Target, a cytosine methyltransferase from Enterobacterales: MNHTVQPQRALRKAMPQAEQKLWRYLRNRNVCGAKFRRQHPVGGYIVDFACIERSLIVELDGGQHNTPEDQAYDARRTAYLQRCGWRVIRFWNHQVFNEFEAVMAEIYRCLMLAR

Starting nanobody, numbered sequentially along the chain: EVQLVESGGGLVQAGGSLRLSCAASGFTFSSYGMGWYRQAPGKQRVVVASIFSSGIIVYPDSVKGRFTISRDNAKNTVYLQMNSLKPEDTAVYYCAKLDPVTFRADHWGQGTQVTVSS

All structures and outcomes here were computed, so they describe the predicted quality of an interface and were never checked by experiment.

## Step 1: CDR2 aromatics

Swapping the binder's Phe52 to Trp and Tyr59 to Met sharply decreased predicted affinity. Phe52 had rested against Ala105 and Tyr108 on a target helix, while Tyr59 only grazed target Met112. The variant could not be placed reliably, perhaps because the larger indole crowded the helix. The starting design remained the incumbent, the best so far.

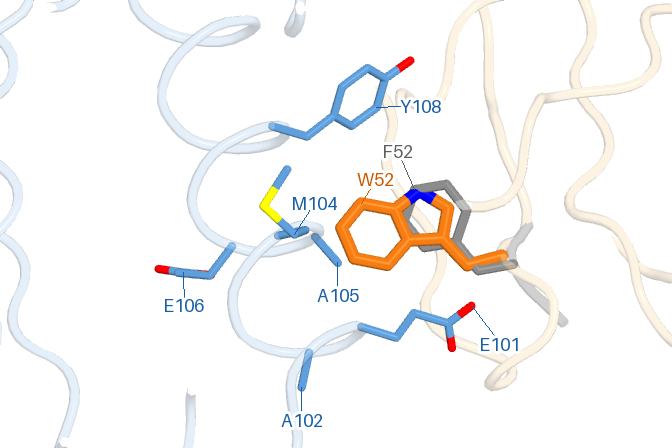
Phe52 to Trp, overlaid on the earlier pose near target Ala105 and Tyr108, with the old side chain gray, the new one orange and target residues blue. Each close-up shows one of several predicted models, with close polar atoms joined by dashes; the description keeps to bonds found in a majority of the models.

## Step 2: Aspartates in CDR2

A binder with Ser53 to Tyr, Ile56 to Asp, Val58 to Asp and Phe103 to Leu scored far below the incumbent. Ser53 had hydrogen-bonded to target Glu101, while Ile56 and Val58 covered the target helix from Ala102 to Met112. No dependable binding mode emerged. Burying carboxylates against this largely nonpolar surface was a likely cost, since they must shed their water.

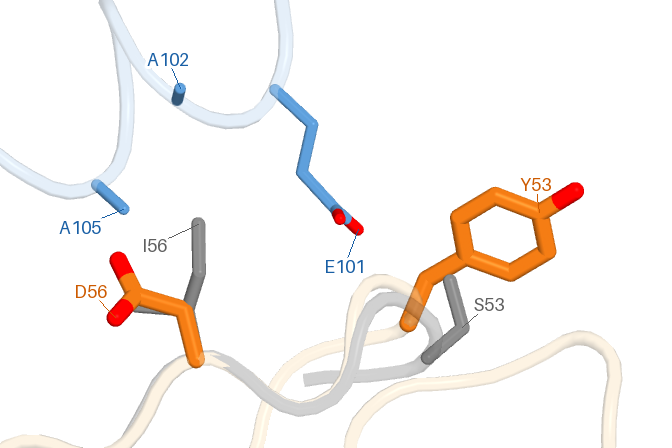
Ile56 to Asp and Ser53 to Tyr, overlaid on the earlier pose beside target Glu101, Ala102 and Ala105.

## Step 3: An isomer and an arginine

Predicted affinity fell steeply with the binder swaps Ile56 to Leu and Thr102 to Arg. Ile56 had lain over target Ala102 and Ala105, and Thr102, in CDR3, against Asn30 in a target loop. With no trustworthy complex to inspect, either the altered branching or the long charged chain could have been responsible.

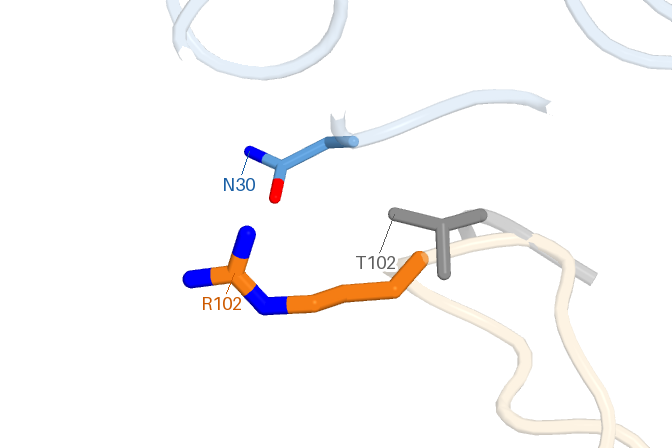
Thr102 to Arg, overlaid on the earlier pose beside target Asn30.

## Step 4: Proline in, proline out

Together, the binder swaps Ser53 to Pro, Pro100 to Asn, Val101 to Ile and Arg104 to Glu were expected to reduce affinity. Proline removed the hydroxyl that had bonded to target Glu101. In CDR3, Val101 had met target Tyr25 and Phe100, whereas Pro100 and Arg104 made only glancing contact. Losing Pro100 may have loosened that loop, but the variant's placement was too uncertain to tell.

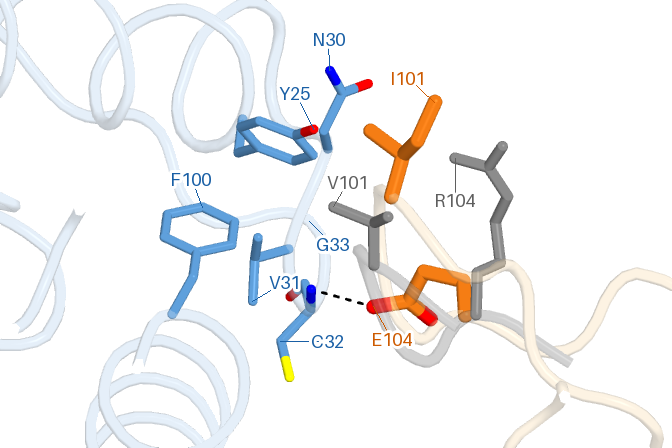
Val101 to Ile and Arg104 to Glu, with target Tyr25, Asn30, Cys32 and Phe100.

## Step 5: Leucines in CDR3

With the binder's Val101 to Leu and Phe103 to Leu, predicted affinity rose, and this variant became the incumbent. Leu101 still met target Tyr25 and Phe100. Leu103 kept target Met104 and Tyr108 but gave up the ring's contacts with Glu101 and Ala105.

Elsewhere, binder Ser54, Ile56 and Pro100 gained contact with target Ala102, Glu106 and Glu101, respectively. Binder Val47 left target Met112, and the side-chain hydrogen bonds of binder Ser50 and Ser54 lapsed. The smaller Leu103 may have let the loops settle differently, although neither swap was tested alone.

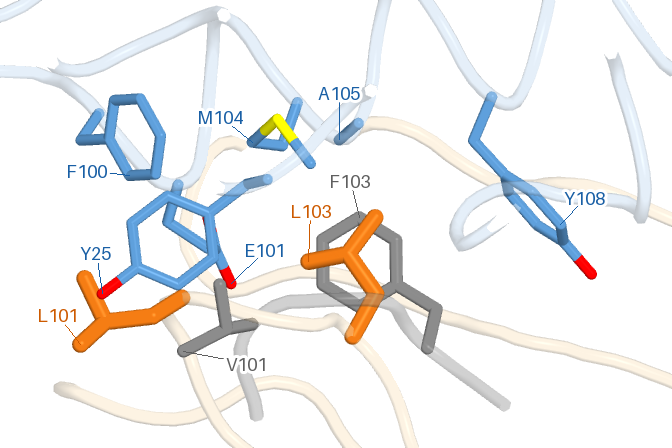
Phe103 to Leu and Val101 to Leu, with target Tyr25, Phe100, Met104 and Tyr108.

## Step 6: Lysine and threonine

Changing the binder's Ser54 to Lys and Ile56 to Thr greatly decreased predicted affinity. Ser54 had touched target Ala102 and bonded through its backbone to Glu101, while Ile56 reached target Ala105, Glu106 and Arg109. The new binding mode was unresolved. Threonine is branched like isoleucine but offers less nonpolar surface, which plausibly mattered here.

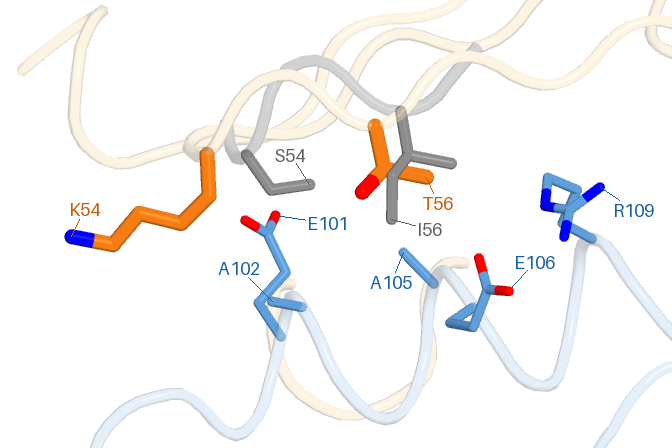
Ile56 to Thr and Ser54 to Lys, with target Glu101, Ala102, Ala105 and Arg109.

## Step 7: Redistributing rings

The binder combining Tyr32 to Gly, Ser54 to Phe, Val58 to Phe and Leu103 to Phe scored far below the incumbent. Tyr32, in CDR1, had only brushed target Glu101, and Phe103 had been accommodated in the starting design. Suspicion therefore fell on the rings replacing Ser54 and Val58, which already lay against the target helix, though no reliable structure confirmed crowding.

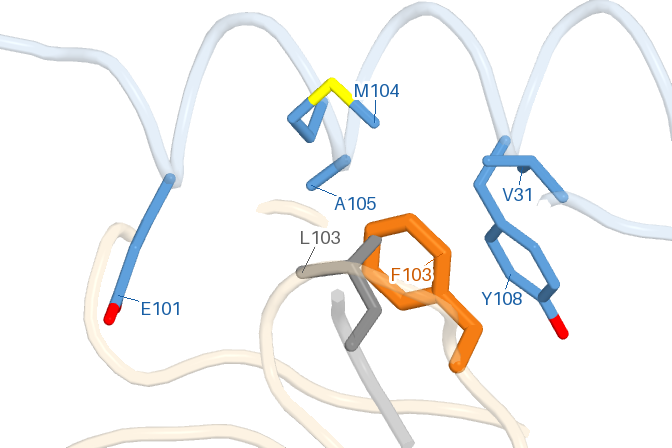
Leu103 to Phe, with target Met104, Ala105 and Tyr108.

## Step 8: Across the CDRs

A large fall in predicted affinity followed the binder swaps Tyr32 to Arg, Ser53 to Gly, Ile56 to Arg and Leu103 to Ile. Tyr32 and Ile56 had been near target Glu101 and Glu106, respectively, yet adding opposite charges yielded no convincing complex. Glycine also removed the Ser53 hydroxyl bonded to target Glu101, and isoleucine reshaped the side chain facing target Met104 and Tyr108.

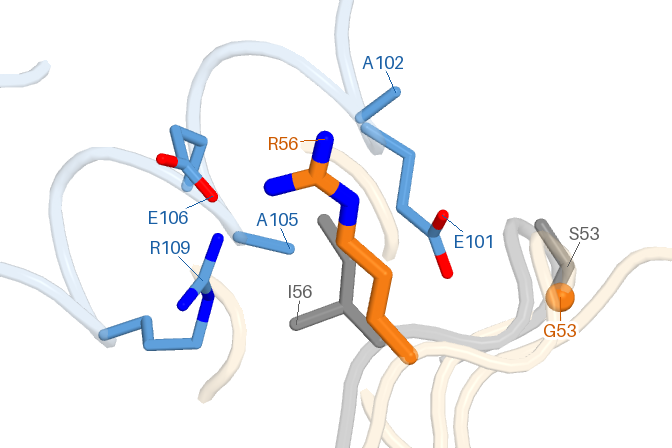
Ile56 to Arg and Ser53 to Gly, overlaid on the earlier pose near target Glu101, Ala105, Glu106 and Arg109.

## Step 9: Histidine and leucine

Swapping the binder's Ser54 to His and Arg104 to Leu was expected to reduce affinity greatly. In the incumbent, Arg104 hydrogen-bonded to the backbone and side chain of target Asn30, which a leucine side chain cannot do. Histidine may also have been too bulky beside target Ala102. The variant's position on the target remained uncertain.

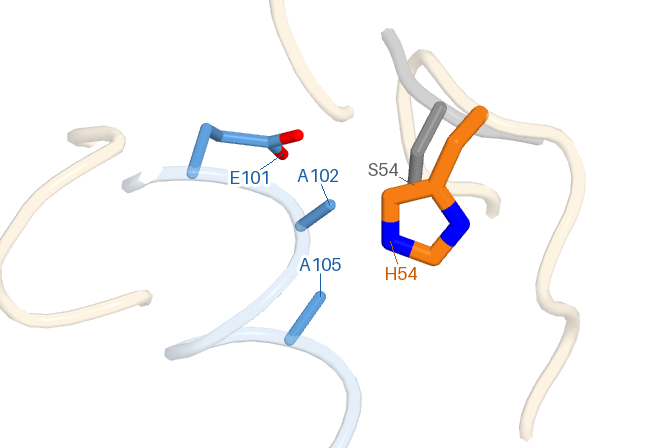
Ser54 to His, with target Glu101, Ala102 and Ala105.

## Step 10: Revisiting lysine and threonine

Predicted affinity decreased with the binder's Ser54 to Lys, Ile56 to Thr, Leu101 to Val and Arg104 to Glu. The binder shifted. Lys54 kept the backbone bond to target Glu101, and Thr56 also bonded to that glutamate but no longer reached target Glu106 or Arg109. Val101 met target Asn30 instead of Tyr25 and Phe100, while Glu104 bonded to the backbone of target Cys32.

The loss was milder than with the same CDR2 swaps in step 6, suggesting that the CDR3 pair partly compensated.

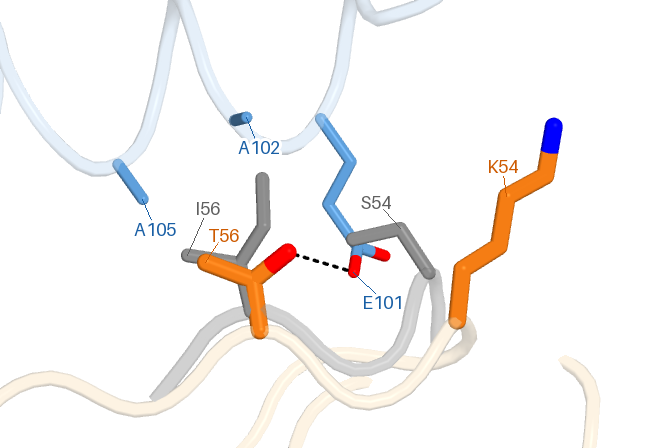
Ile56 to Thr and Ser54 to Lys near target Glu101 and Ala105, with the old binder overlaid on the new pose.

## Step 11: Nonpolar swaps

The binder swaps Gly33 to Val, Ser53 to Pro, Leu98 to Phe and Leu101 to Ile increased predicted affinity, and all were carried forward. As the binder repositioned, its residues 33 and 53 lost their hydrogen bonds to target Glu101. Pro53 rested against that glutamate instead, and Ser54 regained its side-chain bond to it.

Binder Ser50 now pressed against and hydrogen-bonded to target Tyr108, which Phe98 just reached, while Ile101 met target Tyr25 and Asn30. Pro53 and Ile101 had also appeared in step 4, so their value probably depended on the accompanying residues.

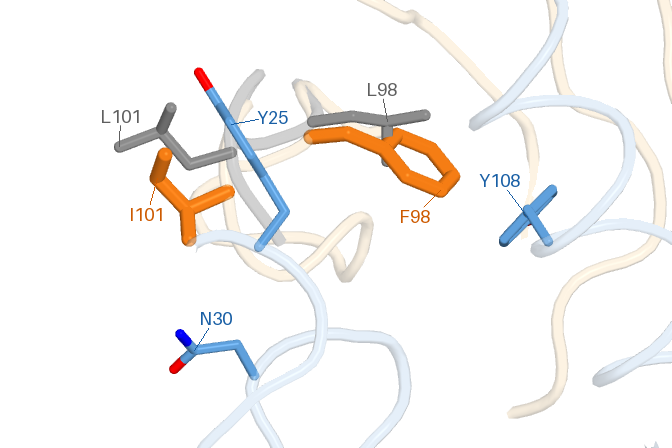
Leu101 to Ile and Leu98 to Phe near target Tyr25, Asn30 and Tyr108, with the old binder overlaid on the new pose.

## Step 12: Histidine and glutamate

With Ile101 to His and Arg104 to Glu, the binder scored above the incumbent and replaced it. His101 only skimmed target Tyr25, Asn30 and Val31, so its contacts did not explain the gain. Glu104 kept arginine's contact with target Cys32 and added a hydrogen bond to the backbone of target Gly33. A carboxylate is a good partner for a backbone NH, but this swap had also featured in the losses of steps 4 and 10, so any benefit seemed to depend on context.

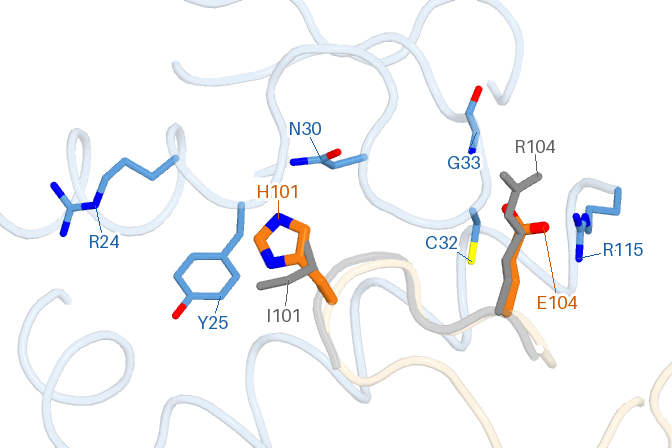
Ile101 to His and Arg104 to Glu, with target Tyr25, Asn30, Cys32 and Gly33.

## Step 13: Arginine and tryptophan

Predicted affinity fell sharply on swapping the binder's Phe52 to Arg and Ile56 to Trp. Phe52 had spanned target Glu101, Ala105 and Tyr108, with Ile56 alongside on target Ala102 and Ala105. No credible arrangement was found, possibly because charge and extra bulk suited this close approach to the alanines poorly.

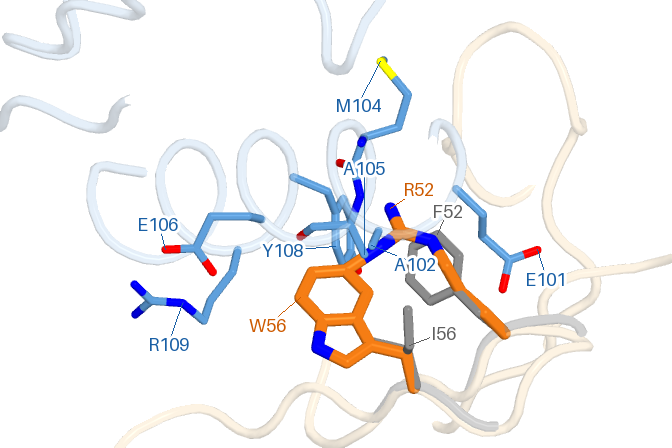
Phe52 to Arg and Ile56 to Trp, overlaid on the earlier pose near target Ala102, Ala105 and Tyr108.

## Step 14: Glutamines in CDR3

The binder swaps Phe52 to Arg, Pro53 to Leu, Thr102 to Gln and Leu103 to Gln were expected to reduce affinity severely. Thr102 had shared a backbone-to-backbone hydrogen bond with target Cys32, and Leu103 had covered target Met104 and Tyr108. The complex could not be modelled with confidence. Making both Phe52 and Leu103 polar probably undermined the hydrophobic centre of the interface.

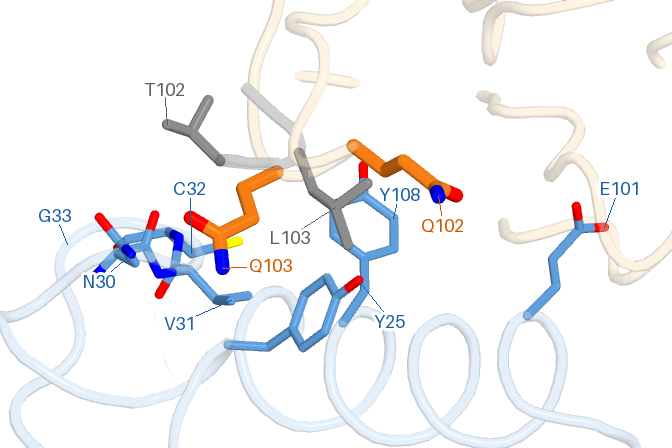
Leu103 to Gln and Thr102 to Gln, overlaid on the earlier pose near target Asn30, Cys32 and Tyr108.

## Step 15: Hydroxyls in CDR3

A binder carrying His101 to Thr and Glu104 to Tyr scored below the incumbent. Thr101 bonded through its backbone to target Asn30, and Tyr104 bonded to the backbone of target Cys32 and Gly33, but binder Phe98 lost contact with target Tyr108. That packing may have been worth more than the added hydrogen bonds, which must compete with water.

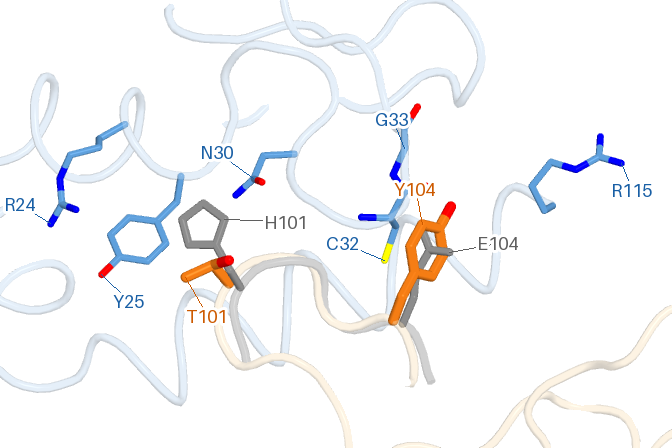
Glu104 to Tyr and His101 to Thr, with target Asn30, Cys32 and Gly33.

## Step 16: A ring and new charges

Swapping the binder's Ser50 to Trp, Pro53 to Asn, His101 to Asp and Thr102 to Lys brought a large decrease in predicted affinity. Ser50 had sat close enough to target Tyr108 to hydrogen-bond, probably leaving little room for an indole. Without a well-defined complex, that effect could not be separated from the other swaps.

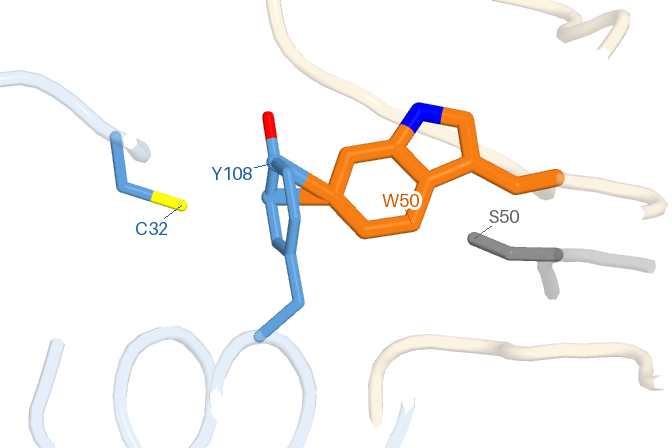
Ser50 to Trp, with target Cys32 and Tyr108.

## Step 17: Larger side chains

With Ser50 to Leu, Phe52 to Trp, Pro53 to Ile and Thr102 to Lys, the binder scored far below the incumbent. Trp52 additionally reached target Met104, Ile53 made a backbone bond to target Glu101, and new packing appeared elsewhere. However, Leu50 could not hydrogen-bond to target Tyr108, Lys102 traded the backbone bond with target Cys32 for contact with Asn30, and binder Glu104 stopped packing against that cysteine. The extra contact apparently did not repay these losses.

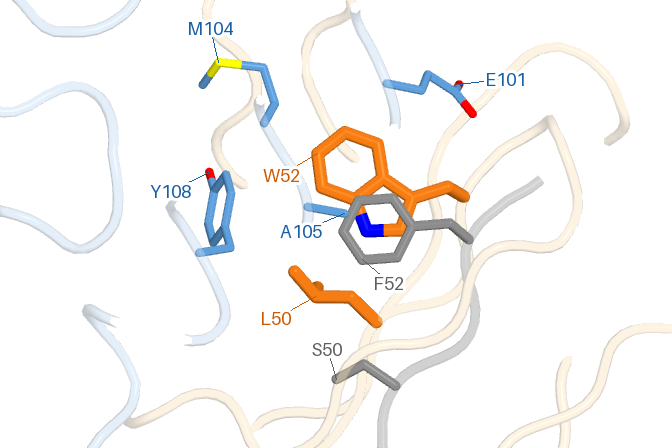
Phe52 to Trp and Ser50 to Leu, with target Glu101, Met104, Ala105 and Tyr108.

## What the predictions favored

The design from step 12 was the best overall and scored far above the start. It carried Gly33 to Val, Ser53 to Pro, Leu98 to Phe, Val101 to His, Phe103 to Leu and Arg104 to Glu, and its interface was predicted with confidence.

Final nanobody: EVQLVESGGGLVQAGGSLRLSCAASGFTFSSYVMGWYRQAPGKQRVVVASIFPSGIIVYPDSVKGRFTISRDNAKNTVYLQMNSLKPEDTAVYYCAKFDPHTLEADHWGQGTQVTVSS

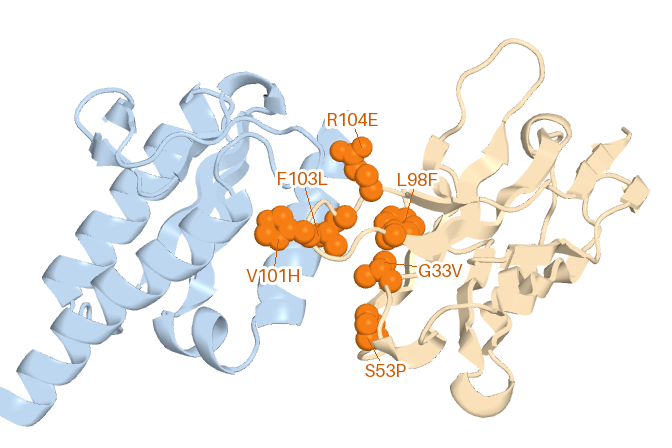
The whole final complex, with the target pale blue, the binder pale orange and side chains that differ from the start as orange spheres.

The predictions favored closely fitted nonpolar side chains along the target helix: binder Phe52 over target Ala105 and Tyr108, Ile56 over Ala102 and Ala105, Val58 against Tyr108 and Arg109, and Leu103 against Met104 and Tyr108. Binder Phe98 also met that tyrosine, and Pro53 rested on target Glu101.

Around this core, they favored small hydroxyl side chains at binder Ser50 and Ser54, bonded to target Tyr108 and Glu101, respectively. Binder Thr102 and the carboxylate of Glu104 engaged the target loop's backbone at Cys32 and Gly33. Binder position 101 was more permissive, with Leu, Ile and His each appearing in an improved design.

Because swaps always came in groups, the cautions remained inferences. The predictions disfavored charge or extra bulk at binder positions 52, 56 and 58, larger residues at 50 and 54, long polar chains at 102, and new contacts gained at the expense of those with target Tyr108 and Cys32.